# Fitting a minibinder to the helices and strands of a methyltransferase

How can a small protein cover hydrophobic side chains when charged ones lie right beside them? That was the problem at this site on a class I SAM-dependent methyltransferase from Paenibacillus, where valine, leucine and isoleucine sat among glutamates, lysines and arginines.

The target: MLVRDIEKALLHSEQQGYGFGPMSLSKGALVHLTRRMENGEGGEPLHVLELGGGQSTLFWRSLLALELLAVKVTTLEHQPTWAGELQTRVEGQPIRVVRQPLKQIGDEDWERLFADPDQAAGLWERIGGEVPESQYGHYTIRNTFYGDVASMMPAPQSIDAMIVDGPHGNGRSLAYPLFAPALKTGALVLIDDFDHYPFLADLGRIFRYEELYREIIGDKHWVLARVAERKPTPGV

The starting binder, 71 residues long: MARRKGIEFSFEEVPYTGQPILLAIVPPGVENPDRYALEYARERGYDYDFLIEEYDEDANVIRKRYYIKRR

Backbone model:
């Protein structure tokens, strides 16, 4: 997309939303992501998987409302009130906000998911324990992710861009094995707070990838990658 | 102050929104240009918003556009 069109969408989303604050995905991340996105000659929508809802969800709404980029968005959000509010604000657009409770696994199950991405979603249905909502805000919560991926699993090789901005803790990396079958070759992966945990190293367990851009300015730390082929599944 | 490091600073606007932009023309070999630019903006009452940069091959400089906003 042209930067001037992205600037218009950013402004529109601020006028129609909550504004970009310290806890939201940064404008820079959205600019650098969407600069690399364009519809093909057939005009088919780009598919976006958004992990964690917020002002960025309304940015997708603004791109659609201004007819600047044709996208279809699925947003996972764990806070029930927030998910409901976002869904109301994007109603009538091809944006689906899916509320999901979080669940937690042990390190052994974590390694099982990474060892076999093709079976990871099926295994995920059978493992893990419920996380009380009072714990969702614990920024160091371990091995925790959206609990019902099967209910919304995208079609194989269908996702053009994945945004990793939720939930709290190291568990964001579970996006990689769980959604590996759904990501296109060449899909863009935007990782917020990439230096809080080994989120890039974890991505590299599943995919070969190219780092396209990173920002570490003030409190805004994020990286944009393009995934290539999947790495061979290790022997064990 | 910025000129001391060889960085030329000037101001632009986003035509549609009126948002101010701090343009930094950065020659080769300058260390930590982002730090100097953010200091320059903060001294004038602006906070950093986001950065777009491009290499100008003909001039052999990096053009860094810091979108900024009033504190």
């Amino acid at each position: 997309m042209l930067v001037r069109d992205i600037e218009k969408a950013l402004l529109h989303s601020e006028q129609q939303g909550y504004g970009f604050g310290p806890m939201s995905l940064s404008k820079g991340a959205l600019v650098h992501l969407t600069r690399r996105m364009e519809n093909g000659e057939g005009g088919e929508p780009l598919h976006v998987l958004e992990l964690g809802g917020g002002q960025s969800t309304l940015f997708w709404r603004s791109l659609l409302a201004l007819e600047l980029l044709a996208v279809k968005v699925t947003t996972l959000e764990h806070q029930p009130t927030w998910a409901g509010e976002l869904q109301t604000r994007v109603e009538g657009q091809p944006i689906r906000v899916v509320r999901q409770p979080l669940k937690q696994i042990g390190d052994e199950d974590w390694e099982r998911l990474f060892a076999d991405p093709d079976q990871a979603a099926g295994l995920w249905e059978r493992i893990g324990g419920e996380v009380p909502e009072s714990q969702y805000g614990h920024y160091t919560i371990r091995n925790t992710f959206y609990g019902d991926v099967a209910s919304m699993m995208p079609a194989p090789q269908s996702i053009d861009a994945m945004i990793v901005d939720g939930p709290h803790g190291n568990g964001r990396s579970l996006a990689y094995p769980l959604f590996a079958p759904a990501l296109k070759t060449g899909a863009l992966v935007l990782i917020d707070d990439f230096d809080h945990y080994p989120f890039l190293a974890d991505l590299g367990r599943i995919f070969r990838y190219e780092e396209l851009y990173r920002e570490i300015i003030g409190d805004k730390h994020w990286v944009l990658a393009r995934v290539a082929e999947r790495k061979p599944t290790p022997g064990v | 102050m910025a000129r001391r490091k060889g960085i030329e600073f000037s101001f632009e606007e986003v035509p549609y929104t009126g948002q101010p932009i701090l343009l930094a023309i950065v020659p080769p070999g300058v260390e930590n240009p982002d730090r100097y630019a953010l200091e320059y903006a903060r001294e004038r009452g602006y906070d950093y918003d986001f950065l777009i940069e491009e290499y100008d091959e003909d001039a052999n400089v990096i053009r860094k556009r810091y979108y900024i906003k009033r504190r």

Structures and outcomes alike were computed rather than measured, with each change judged from a predicted interface. Every variant was built on, and compared with, the best design so far, which we will call the template.

## The binder's fourth and fifth strands

We begin with Leu51Tyr, which ranked far lower than the starting template. Leu51, on the binder's fourth strand, had shared a backbone hydrogen bond with target His32. With tyrosine there, the binder could not be placed reliably, so the cause remained unclear.

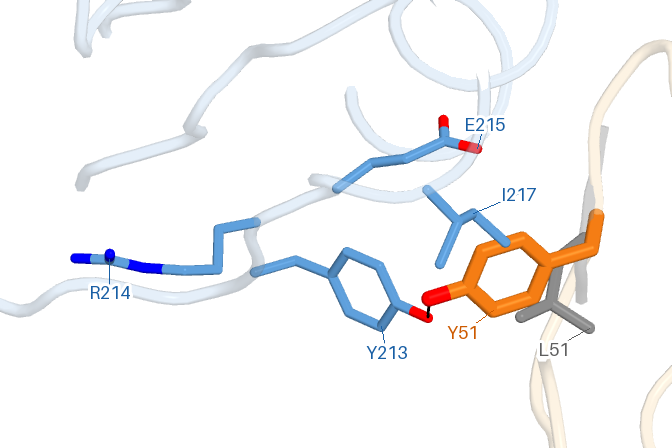
Leu51Tyr is shown near target Tyr213, Glu215 and Ile217, with the old side chain gray, the new one orange and target residues blue. These views use one predicted model apiece and draw its polar contacts as dashes; the text goes by what most predictions agree on, which may be fewer bonds.

Asp34Ser + Ile52Thr + Ile62Met ranked lower. Binder Ile52 had rested against target Val3 and Val31, which the smaller, polar threonine only grazed. That loss may have outweighed Ser34's closer contact with target Ile217. Binder Lys69 also approached the like charge of target Lys27.

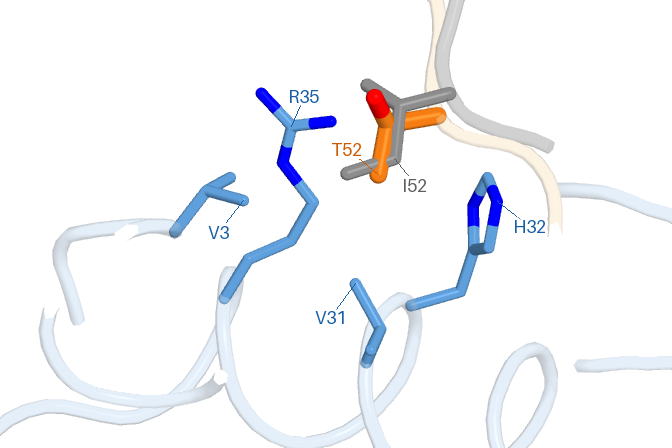
Ile52Thr appears with target Val3, Val31, His32 and Arg35.

Tyr67Lys, on its own, ranked far lower. This fifth-strand tyrosine had both lain against target Glu7 and hydrogen-bonded to it. Lysine offered a complementary charge but yielded no dependable binding mode, suggesting that charge could not replace the ring and hydroxyl.

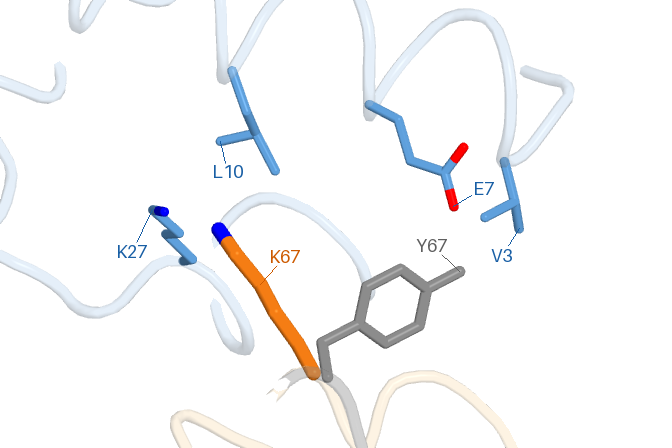
Tyr67Lys is laid onto the earlier design's pose beside target Val3, Glu7, Leu10 and Lys27.

## Around the target's strands

Val14Lys + Tyr16Val + Asp34Glu + Tyr48Trp also ranked far lower. Binder Val14 and Tyr16 had touched target Glu7 and Lys8, while Tyr48 had hydrogen-bonded to target Glu215. With both regions altered and the complex uncertain, no single change could be blamed.

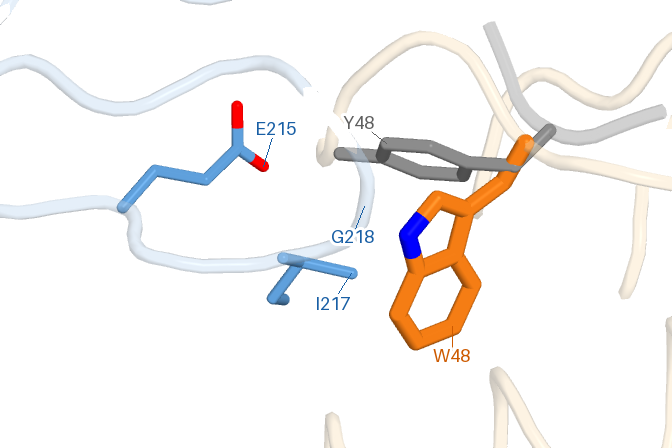
Tyr48Trp is drawn with target Glu215, Ile217 and Gly218.

Asp34Asn ranked higher and became the template. From the binder's first helix, aspartate had only brushed target Ile217, whereas asparagine settled against it. A neutral amide may have been easier to accommodate beside that hydrocarbon in this template, although contacts were also gained and lost along the binder's fourth strand.

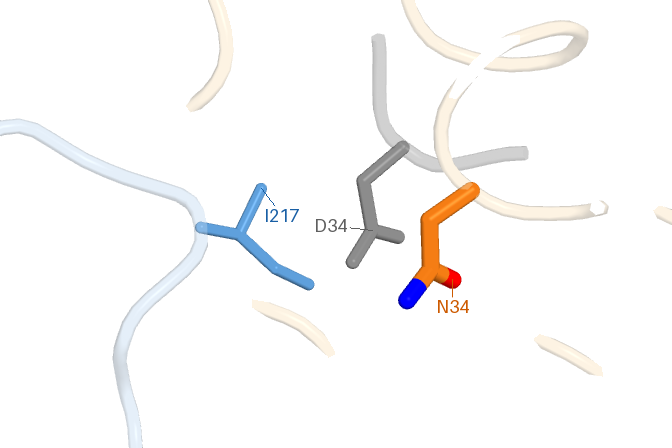
Asp34Asn is shown beside target Ile217.

Val14Lys + Tyr48Met + Leu51Gln + Tyr67Asn ranked far below the new template. It removed the tyrosine hydroxyls that had bonded to target Glu215 and Glu7, a plausible cost, but the predicted arrangement was too uncertain to interpret.

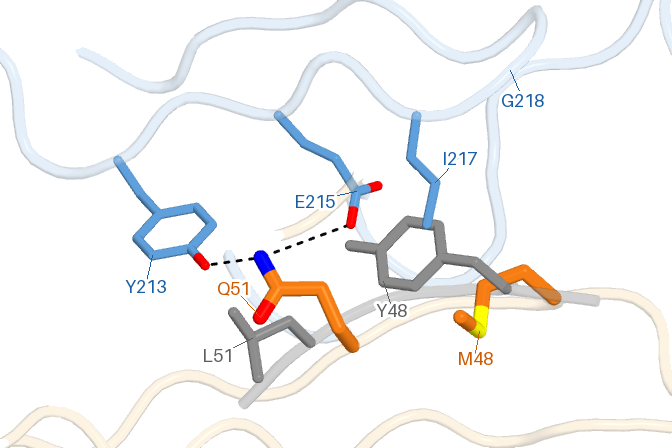
Leu51Gln and Tyr48Met appear with target Tyr213, Glu215, Ile217 and Gly218.

## Along the target's helices

Val14Ser + Tyr36Thr + Leu38Val + Phe50Tyr ranked higher, and all four changes were carried forward. On the binder's second strand, Ser14 hydrogen-bonded to target Glu7, where valine had merely pressed against it. Tyr50 kept the ring's contacts with target Lys27, Gly28 and Val31 and reached Leu10 as well. Either could have helped, but neither was tested alone. Binder Val38 loosened the contact with target Ile217, and position 36 stayed out of the interface.

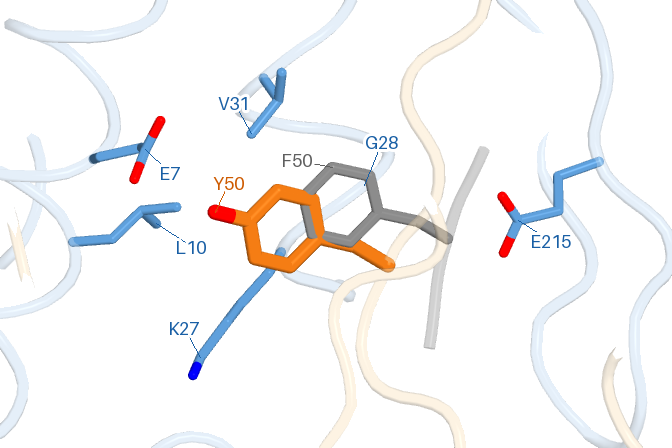
Phe50Tyr is shown among target Glu7, Leu10, Lys27, Gly28, Val31 and Glu215.

Tyr16Asn + Leu51Trp + Ile52Val + Glu53Asp ranked much lower. Two fourth-strand side chains became shorter: Val52 no longer reached target Val31, and Asp53 gave up the hydrogen bond to target Tyr213. New contacts, including Trp51 against target His32, apparently did not compensate.

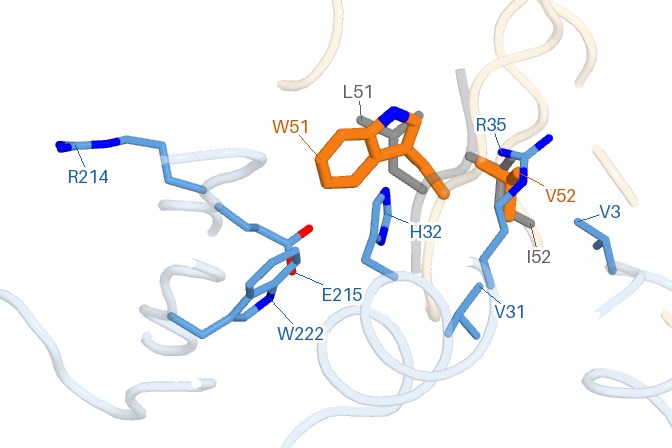
Leu51Trp and Ile52Val are drawn with target residues including Val3, Val31, His32 and Arg35.

Tyr50Trp + Leu51Arg + Glu53Asp ranked about level with the template, which stayed in place. Binder Arg51 formed a salt bridge with target Glu215 and a hydrogen bond with target Tyr213. Meanwhile, Asp53 disengaged, and Trp50 exchanged target Leu10 and Gly28 for Glu7. Gains and losses may have cancelled.

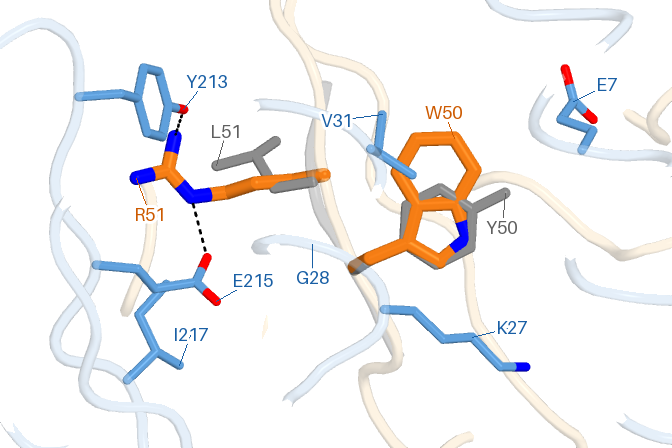
Tyr50Trp and Leu51Arg appear with target residues including Glu7, Lys27, Val31, Tyr213 and Glu215.

## The binder's periphery and its contacts with target Glu7

Leu23Asn + Asp58Glu + Ile62Met ranked higher and became the template. None of these binder positions, two in strands and one in a loop, touched the target consistently before or after. The contacts did not explain the gain.

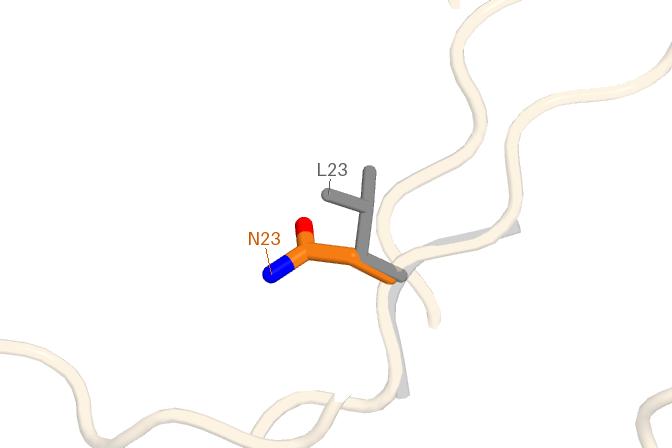
Leu23Asn is shown with no target residue close enough to draw.

Tyr16Asn + Asn34Leu + Tyr67Asn ranked lower. The partners of target Glu7 were reshuffled: binder positions 14 and 67 lost their hydrogen bonds to it, while Asn16 and Tyr50 gained them. Tyr50 also left target Leu10 and Gly28, so the new bonds may have come at the expense of packing.

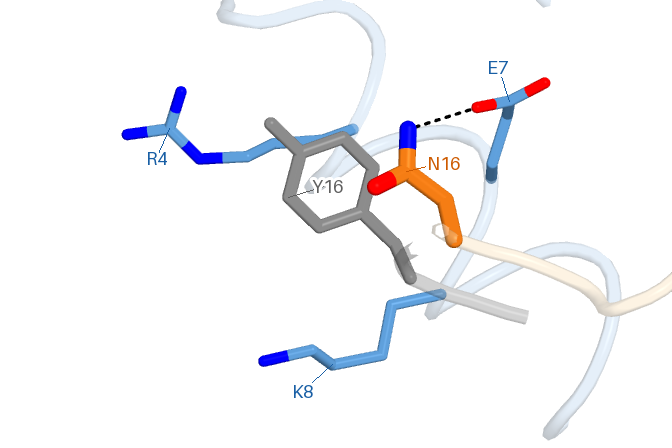
Tyr16Asn is drawn beside target Arg4, Glu7 and Lys8.

Asn34Leu + Tyr48His + Glu53Phe + Tyr67Asn fell far lower in rank. It replaced the side chains that had hydrogen-bonded to target Glu215, Tyr213 and Glu7. No trustworthy complex emerged, perhaps because several anchors were disturbed together.

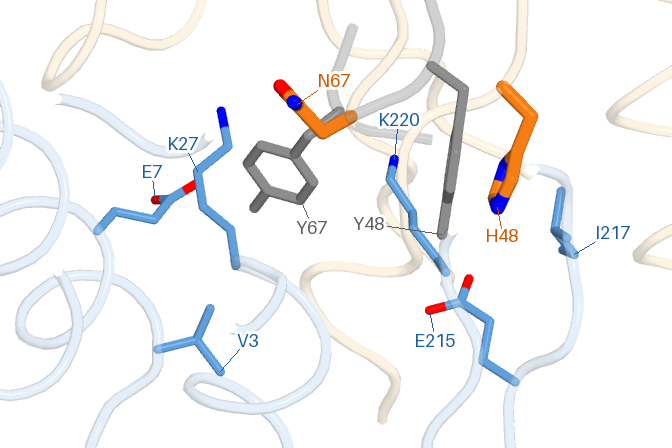
Tyr48His and Tyr67Asn appear with target Val3, Glu7, Lys27, Glu215, Ile217 and Lys220.

## The binder's fourth strand and its neighbours

Glu54Asp left the ranking essentially unchanged and was not kept. The binder's glutamate had hardly reached target Arg35, whereas aspartate formed a salt bridge with it. Pairing charges means shedding some of their water, which may have offset the attraction.

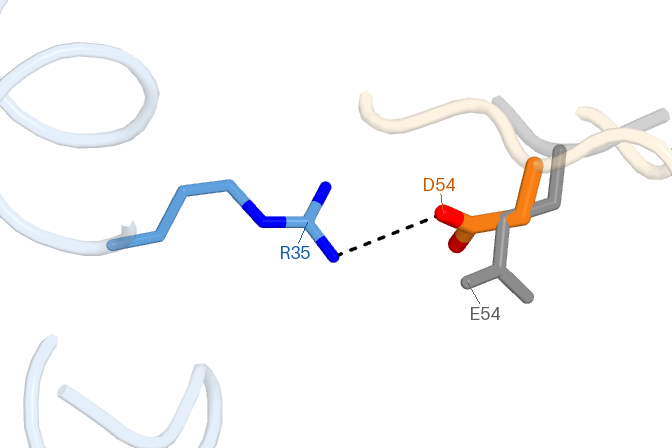
Glu54Asp is shown next to target Arg35.

Tyr48Trp, this time alone, ranked far lower. Tryptophan still lay against target Glu215, Ile217 and Lys220, but the hydrogen bond to Glu215 disappeared, and binder Tyr50 lost touch with target Gly28. We can infer that an aromatic surface was not enough: the hydroxyl, or tyrosine's particular shape, probably mattered.

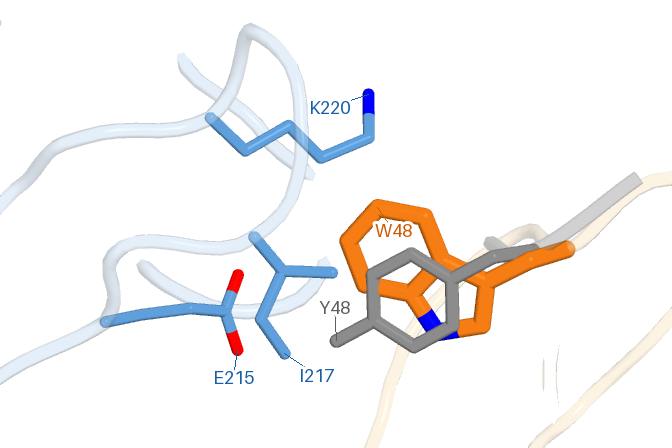
Tyr48Trp is drawn against target Glu215, Ile217 and Lys220.

A far lower rank also followed Tyr48Arg + Glu53Val + Lys69Tyr. Binder Lys69 had only skimmed target Phe20, so losing the partners of target Glu215 and Tyr213 seemed the likelier cause. The binder's placement was too doubtful to check this.

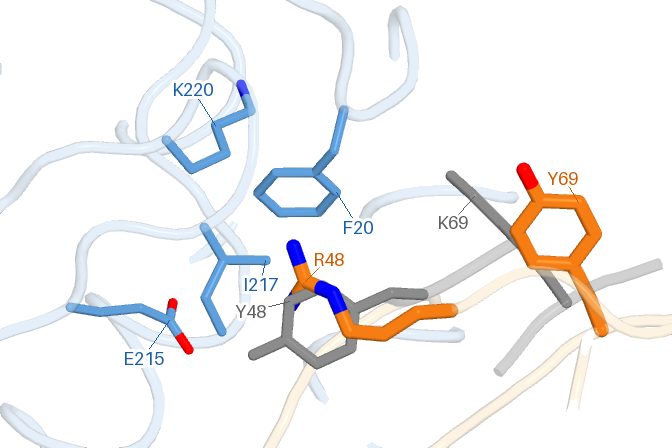
Tyr48Arg and Lys69Tyr appear with target Phe20, Glu215, Ile217 and Lys220.

Pro15Glu + Asn34Asp + Arg65Thr ranked about the same, and the template was retained. Binder positions 15 and 65 made no lasting target contact, and the restored Asp34 now rested on target Ile217, as asparagine had. The earlier advantage of the amide may therefore have depended on the surrounding sequence.

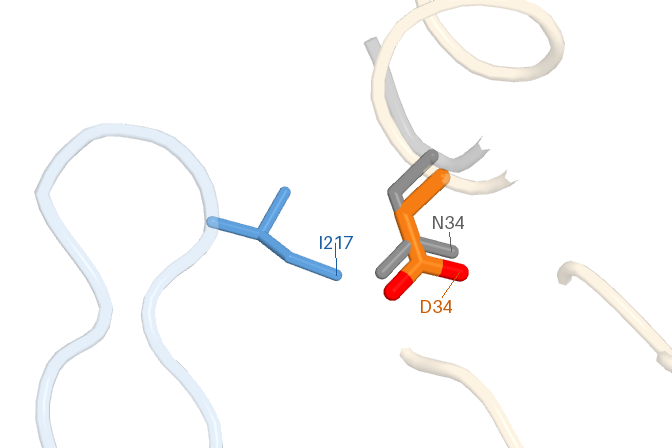
Asn34Asp is shown beside target Ile217.

Ser14His + Tyr16Lys + Tyr50Arg + Glu53Arg ranked far lower. Binder Tyr16 had leaned on target Arg4 and Lys8, and Tyr50 on target Lys27 and its hydrophobic neighbours. Positive charges there might have been repelled, though without a reliable structure this remained a guess.

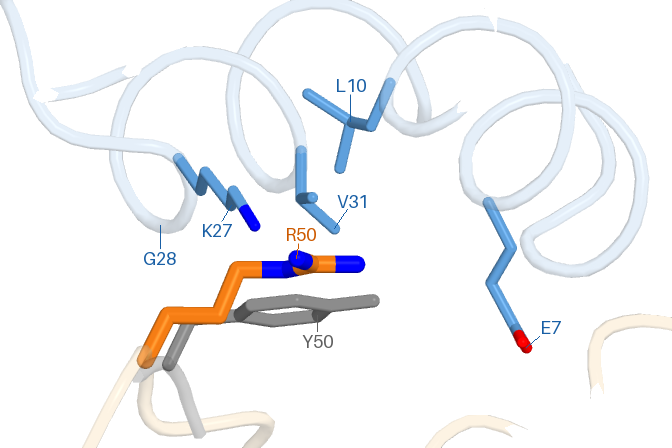
Tyr50Arg is laid onto the earlier design's pose among target Glu7, Leu10, Lys27, Gly28 and Val31.

## The whole interface

The best design carried Val14Ser + Leu23Asn + Asp34Asn + Tyr36Thr + Leu38Val + Phe50Tyr + Asp58Glu + Ile62Met. It ranked far higher than the start, and its interface was predicted with confidence.

Its sequence: MARRKGIEFSFEESPYTGQPILNAIVPPGVENPNRTAVEYARERGYDYDYLIEEYDEEANVMRKRYYIKRR

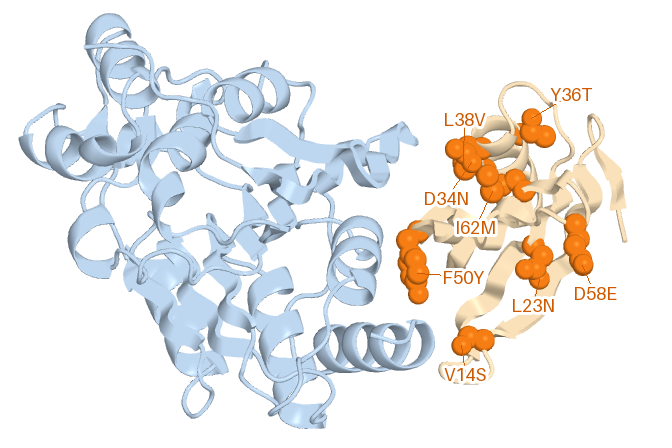
The final complex is shown with the target pale blue, the binder pale orange and side chains that differ from the start as orange spheres.

So what did this target want? Most clearly, the predictions favored binder tyrosines at 48 and 67, each combining packing with a hydrogen bond, to target Glu215 and Glu7 respectively. Every variant that replaced either ranked lower.

On less direct evidence, they favored an aromatic ring at binder position 50, against target Lys27 and Val31, and a hydrophobic side chain at 52 large enough to span target Val3 and Val31. Around these, binder Ser14 and Glu53 offered hydrogen bonds to target Glu7 and Tyr213, and binder Asn34 met target Ile217. Binder Tyr16 and Thr17 lay along the target's N-terminal helix, and Asp49 paired with target Lys27, although positions 17 and 49 were never varied.

The predictions argued against tryptophan at 48, tyrosine at 51 and lysine at 67, and more tentatively against shrinking position 52 or placing positive charges opposite the target's lysines and arginines. They favored preserving the tyrosine anchors and the packing around them, and gave no clear reward for extra salt bridges.